# Shaping a minibinder against a halobacterial dehydratase

The target is a dehydratase from Halobacteria, possibly a single domain of it: MDAPSQGDTYTFERTFTREDVEQFAEVSQDTQARHTEPDEDGRLMVHGLLTATLPTKIGGDLDVLAASMEFEFTRPVYTGDTVTCVCTVESVEERPQRYDLSIDTVCRNESETVVLRATIDGHIWKD

The starting design is a 64-residue minibinder: DDDDDDTVRIRLRFDYERGLVDVVFRNPRGEVSGEVRYDDDDMAVDAFILAAREITRFADAAFL

Modelled complex:
């Protein structure tokens, strides 16, 4: 409840819509054709960093302030895809004023194919 | 021979005291890096979005 423990897992799932991608293209100013012009199936490619909001959303829910994030984008994600993100707390080190955490992430599509791996190192400040 | 990994990698490293985020893009053909400065008032909240905005610039200069 308070700070996470080593081995804790958190899951978050999202289906990316065309509207999501259009909004992220505007916010990020990444308007490359792959994100703005539908392919032959009428789909847009989802920005890698939009997919990366899944683990960062989980980290935010835990009050983790990221010191570093490393992402590996292994397959494209398209509008209409549902991605399930599982974050696992790999380590927690308690300090006098904070907890130092390392969180590993695997995101998979509906076919259970990995589309994103991530490692987020950060801390949670104590009161 | 087992260069195996065709993944695109992005690393973000945050320096909240200076308002900077270090961004590194890497793929099998090469690496591109840069620093992103964000406003002092926005440092913690918007750093991820500012990094996302700079990624377009790195993607245009980097390999796929």
């Amino acid at each position: 409840m308070d700070a996470p423990s080593q081995g804790d897992t958190y899951t978050f799932e999202r289906t990316f819509t065309r509207e999501d991608v259009e909004q992220f293209a505007e916010v990020s100013q990444d308007t490359q054709a792959r994100h703005t012009e539908p392919d032959e199936d009428g789909r847009l490619m989802v920005h890698g960093l939009l997919t990366a909001t899944l683990p960062t959303k989980i980290g935010g829910d835990l009050d983790v302030l990221a010191a570093s994030m490393e992402f590996e984008f292994t397959r494209p994600v398209y509008t209409g895809d549902t991605v399930t993100c599982v974050c696992t707390v790999e380590s927690v080190e308690e300090r006098p004023q904070r907890y130092d955490l390392s969180i590993d992430t695997v995101c998979r599509n509906e076919s259970e194919t990995v589309v994103l791996r991530a490692t987020i190192d950060g801390h949670i400040w104590k009161d | 021979d087992d260069d195996d990994d065709d993944t695109v990698r992005i690393r973000l490293r945050f320096d909240y005291e200076r308002g900077l985020v270090d961004v590194v893009f890497r793929n099998p053909r090469g690496e591109v890096s840069g620093e992103v400065r964000y406003d002092d008032d926005d440092m913690a909240v918007d750093a991820f979005i500012l990094a996302a905005r700079e990624i377009t610039r790195f993607a245009d200069a980097a390999f796929l």

The binder's first strand pairs with the target strand around A67 to F73, while its helix lies against target F24, V27, L49 and their neighbors. All structures and outcomes here are computed predictions, not measurements. Each candidate carries substitutions in the binder and is compared with the working design, the best so far.

## 1. Positions 14 and 52

Binder F14 packs on target A66, A67 and M69, and binder A52 on target F24 and L49. What follows from F to Y at position 14 with A to I at position 52?

Result: The candidate scores below the starting design. These contacts persist and I52 reaches target S28, but binder R53 loses it. The hydroxyl or the added helix bulk may fit poorly; their effects cannot be separated.

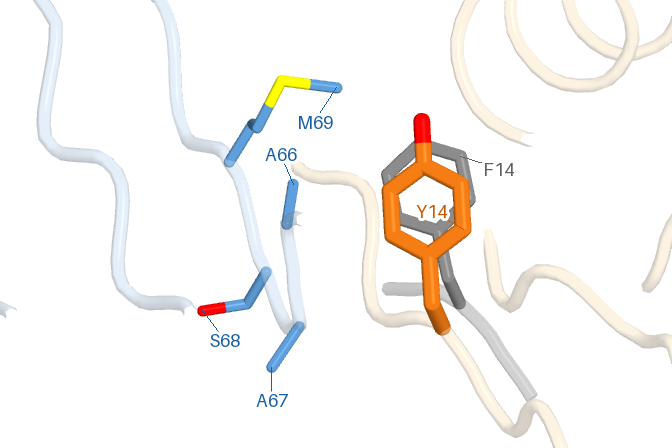
F to Y at position 14 beside target A66 to M69, with the old side chain gray, the new orange and target residues blue. Dashes in these pictures mark polar contacts in a single prediction; the description keeps to bonds found in a majority of the models.

## 2. Positions 48 and 64

Binder F48 rests on target L49, A52, T53, T56 and F71, while binder L64 grazes target R34. How does F to I at position 48 fare with L to W at position 64?

Result: The calculation finds little difference. I48 touches only target L49 and M69, while W64 meets target M45, G48, F73, R75 and P76. Gains and losses may cancel.

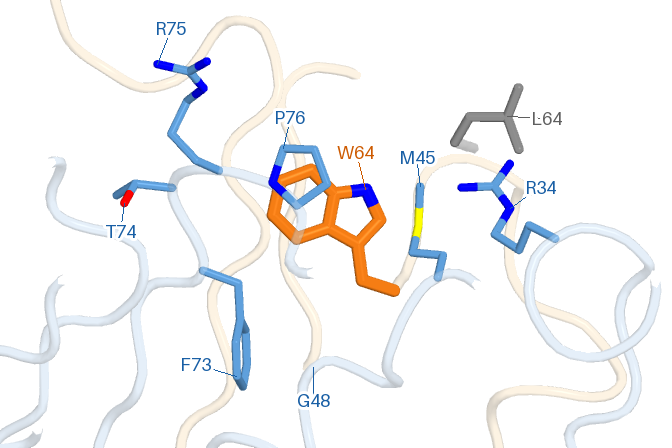
L to W at position 64 near target M45, F73 and R75, with the old binder overlaid on the new pose.

## 3. Position 14

Binder F14 also forms a backbone hydrogen bond with target A67. What does F to R at position 14 do?

Result: A large predicted loss, with no reliable placement for the binder. A flexible, charged side chain probably suits the nonpolar patch of target A66, A67 and M69 poorly.

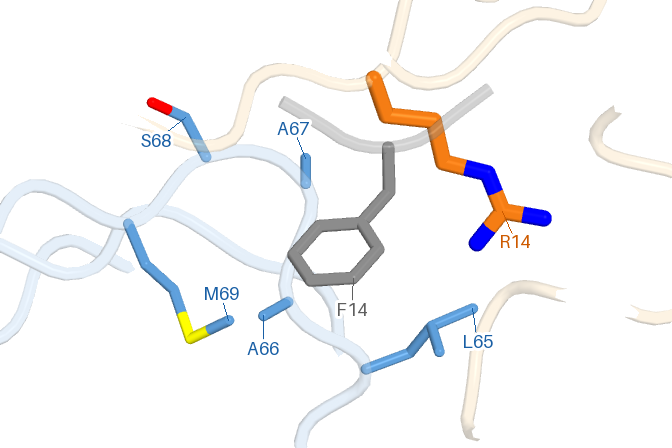
F to R at position 14 beside target L65 to M69.

## 4. Position 48

Binder F48 sits on a mostly nonpolar surface around target L49. How does F to H at position 48 compare?

Result: It scores about level. H48 keeps target L49, A52 and F71 and hydrogen-bonds to the L49 backbone, perhaps offsetting reduced packing.

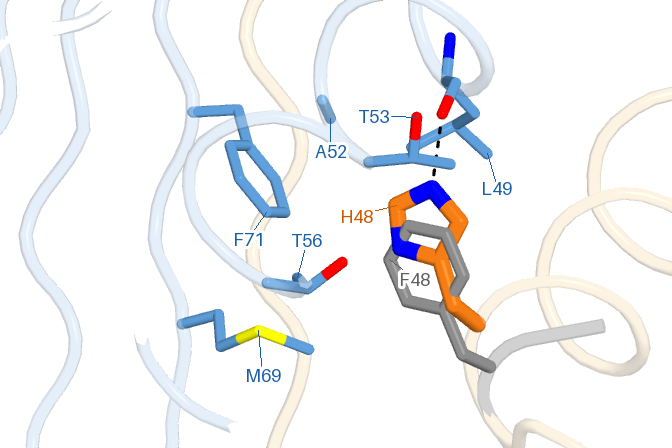
F to H at position 48 among target L49, A52 and F71.

## 5. Positions 10 and 11

Binder I10 pairs with the backbone of target F71 and packs on F73; binder R11 brushes target M69 and E70. What comes of I to H at position 10 with R to K at position 11?

Result: The modelled interface deteriorates, and the pose becomes uncertain. Polar histidine beside the target's aromatic rings is the likelier cause, though neither substitution is tested alone.

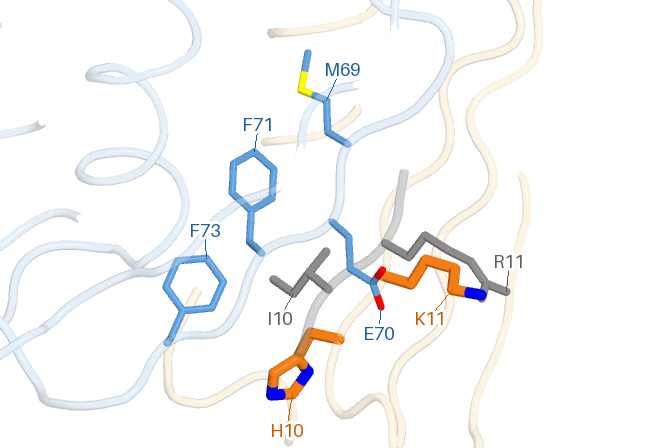
I to H at position 10 and R to K at position 11, overlaid on the earlier pose near target M69, E70, F71 and F73.

## 6. Position 60

Binder D60 only skims target Q32. What is the effect of D to S at position 60?

Result: The prediction hardly moves. S60 has no lasting target contact, suggesting the acid contributes little.

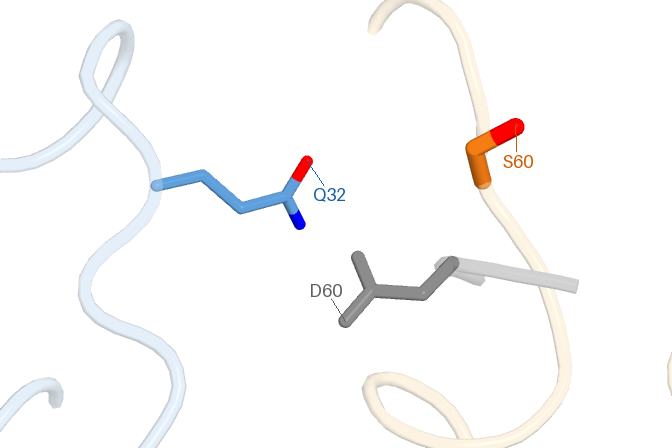
D to S at position 60 near target Q32.

## 7. Position 10

Binder I10 lies against target F71 and F73. How does I to V at position 10 fare?

Result: Essentially a tie. V10 keeps both the backbone bond and the packing, probably because valine is also nonpolar, branched and suited to strands.

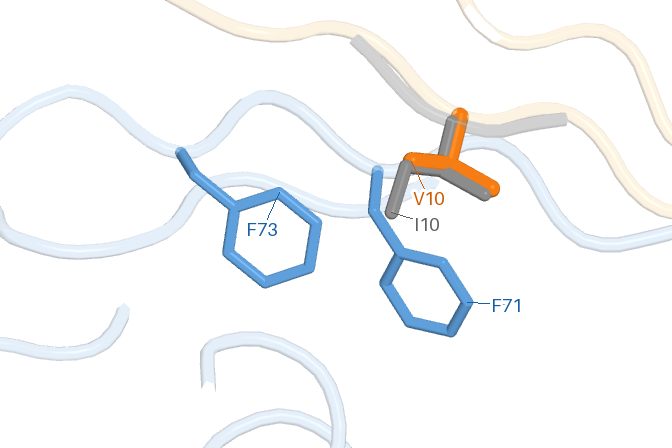
I to V at position 10 beside target F71 and F73.

## 8. Positions 8 and 53

Binder V8 pairs with the backbone of target F73. Binder R53 hydrogen-bonds to the backbone of target V27 and packs on S28. What happens with V to Y at position 8 and R to F at position 53?

Result: The calculation has no clear preference. Y8 preserves the pairing, while F53 gives up the hydrogen bond and packs on target S28 and Q29, possibly an even trade.

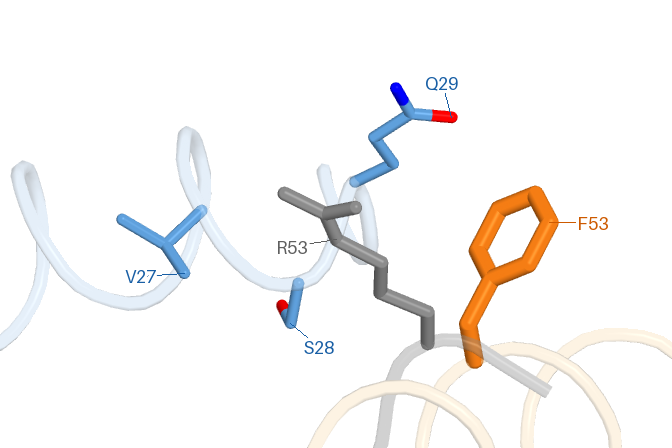
R to F at position 53 beside target V27, S28 and Q29.

## 9. Positions 8 and 56

Binder V8 holds target F73 through its backbone, and binder T56 touches target D30. What about V to F at position 8 with T to R at position 56?

Result: It scores about the same. F8 adds packing on target F73. R56 touches target D30 but forms no salt bridge, despite their opposite charges.

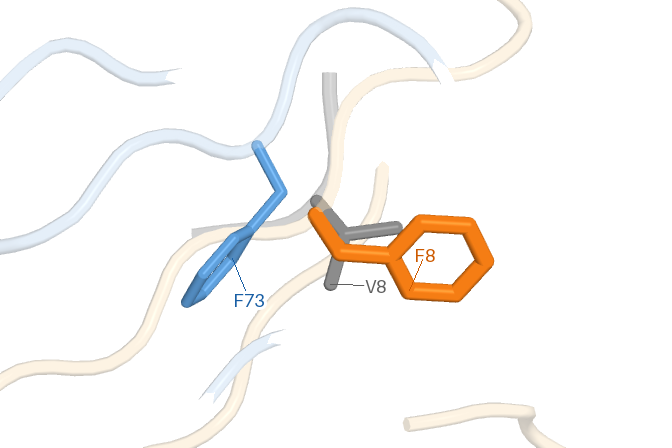
V to F at position 8 beside target F73.

## 10. Position 8

Binder V8 again offers only its backbone bond to target F73. What does V to I at position 8 change?

Result: No appreciable predicted change, although I8 packs on target F73. The backbone bond, retained by every variant here, may matter more than side-chain size.

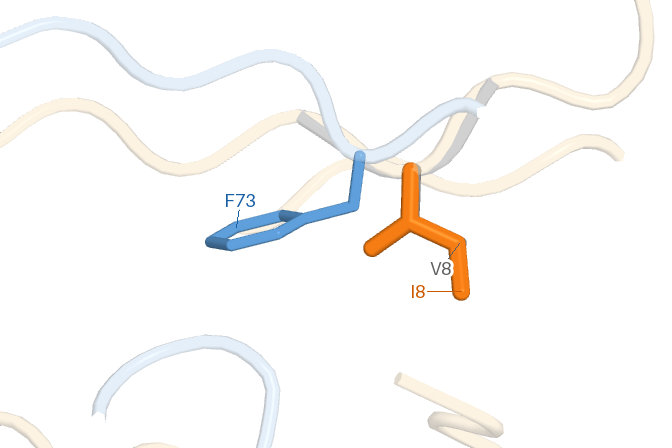
V to I at position 8 beside target F73.

## 11. Positions 9 and 58

Binder R9 forms a salt bridge with target E72, while binder F58 has no stable target contact. How does R to I at position 9 fare with F to I at position 58?

Result: A predicted gain, and both substitutions enter the working design. I9 packs on target E70 and E72, and new salt bridges join binder R11 to target E70 and binder D3 to target R75. Isoleucine may steady the strand, but position 58 could also contribute.

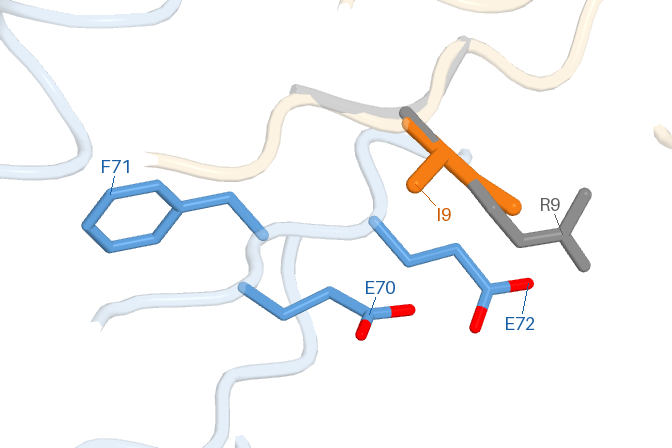
R to I at position 9 beside target E70, F71 and E72.

## 12. Position 64

In this working design, binder L64 makes no consistent target contact. What follows from L to A at position 64?

Result: The calculation favors it, and it is kept. A64 also stays off the target. Binder T56 gains a hydrogen bond to the backbone of target S28, while binder D3 loses its salt bridge. Any benefit appears indirect.

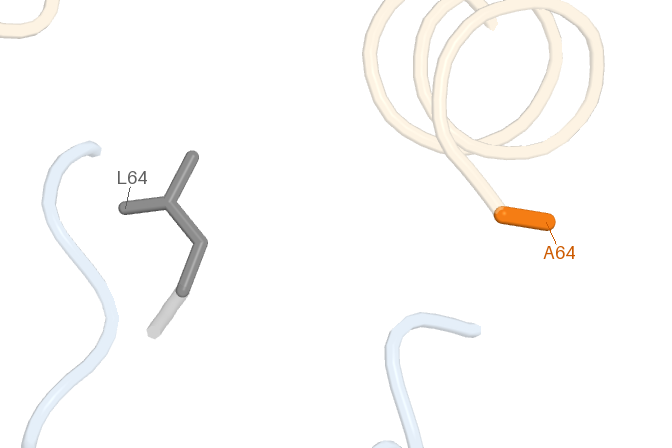
L to A at position 64, with the old binder overlaid on the new pose and no target residue nearby.

## 13. Position 12

Binder L12 both packs on target M69 and pairs with its backbone. How does L to I at position 12 compare?

Result: The modelled interface improves, so I12 joins the working design. The backbone bond remains while the packing disappears. Isoleucine branches next to the backbone, which favors strand geometry and may explain the gain.

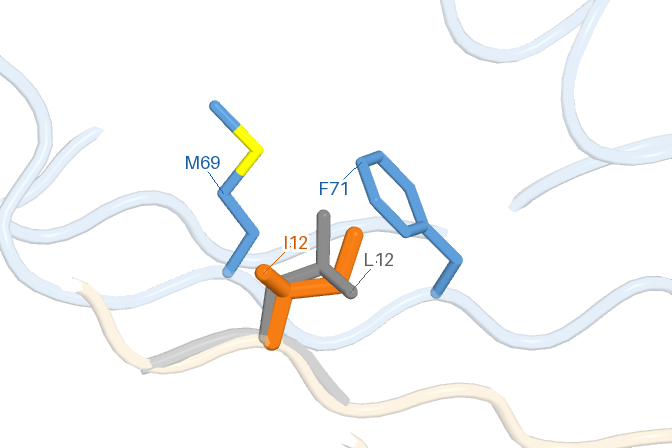
L to I at position 12 beside target M69 and F71.

## 14. Position 7

Binder T7, just before the strand, touches target E72. What does T to I at position 7 do?

Result: The candidate scores level with the working design. I7 also reaches target T74, but extra contact at this edge seems to count for little.

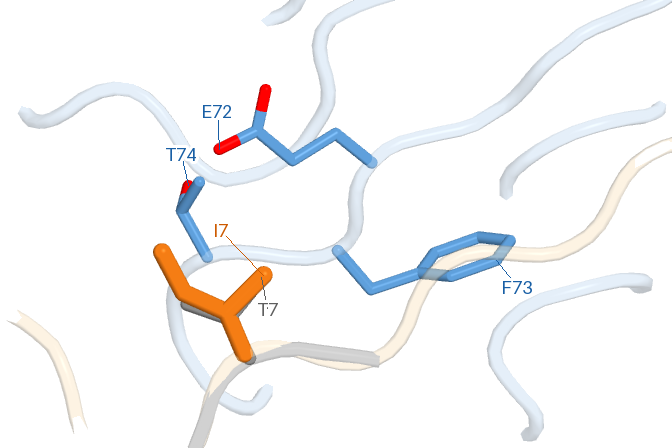
T to I at position 7 near target E72, F73 and T74.

## 15. Position 63

Binder F63 ends the helix without a lasting target contact. What is the effect of F to Y at position 63?

Result: It is disfavored by the calculation. Y63 makes no steady contact either, so the interface offers no explanation.

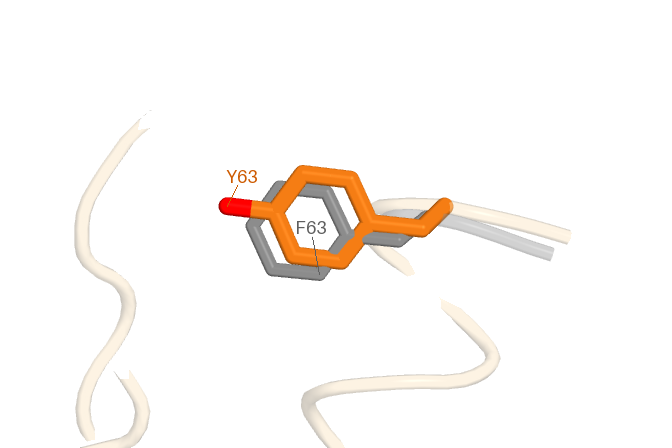
F to Y at position 63, with no target residue nearby.

## 16. Position 48

Binder F48 now packs on target L49 and M69. How does F to H at position 48 fare in this setting?

Result: It scores below the working design. H48 again bonds to the backbone of target L49, but without the packing it had in candidate 4, and binder T56 loses its bond to target S28. Histidine may be tolerable only while it stays packed.

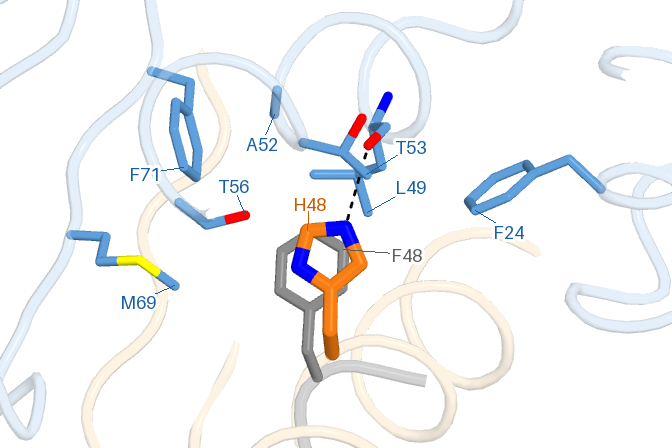
F to H at position 48 among target L49, M69 and F71.

## 17. Position 62

Binder A62, late in the helix, has no persistent target contact. What comes of A to Y at position 62?

Result: A predicted loss. Y62 gains no contact; its bulk might disturb the binder's own packing.

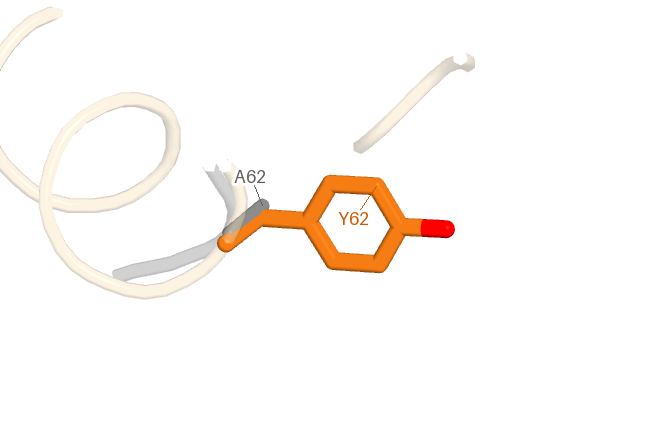
A to Y at position 62, with no target residue nearby.

## What this target wants

The best design is candidate 13, which carries I9, I12, I58 and A64 and scores far above the start, with a confidently predicted interface: DDDDDDTVIIRIRFDYERGLVDVVFRNPRGEVSGEVRYDDDDMAVDAFILAAREITRIADAAFA

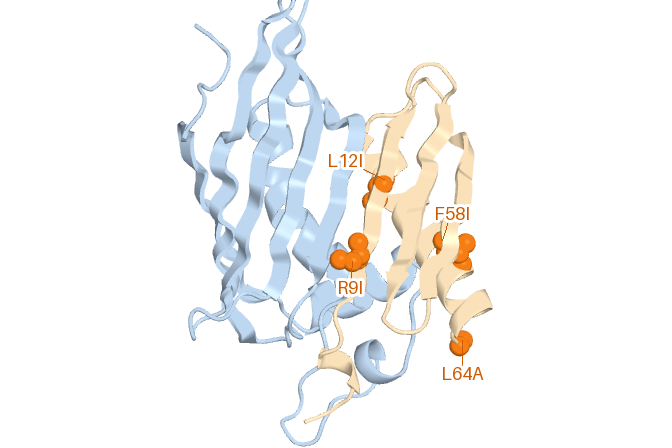
The final complex, target pale blue and binder pale orange, with changed side chains as orange spheres.

The predictions favor a strand whose positions 8, 10, 12 and 14 pair with target F73, F71, M69 and A67, followed by binder Y16 on target L65 and A66. They favor phenylalanine at 14, isoleucine at 12, and isoleucine or valine at 10, while position 8 accepts varied side chains. Isoleucine at 9 is favored too, though tested only alongside I58.

On the helix, the preferred model keeps nonpolar F48 against target L49 and M69, with binder I49, R53 and T56 along target V27 to D30. A small residue is favored at 64.

Above all, the calculations argue against arginine at 14. They also discourage histidine at 48 in the later design, tyrosine at 62 or 63, and the pairs Y14 with I52 and H10 with K11. Extra contacts alone do not ensure a predicted gain.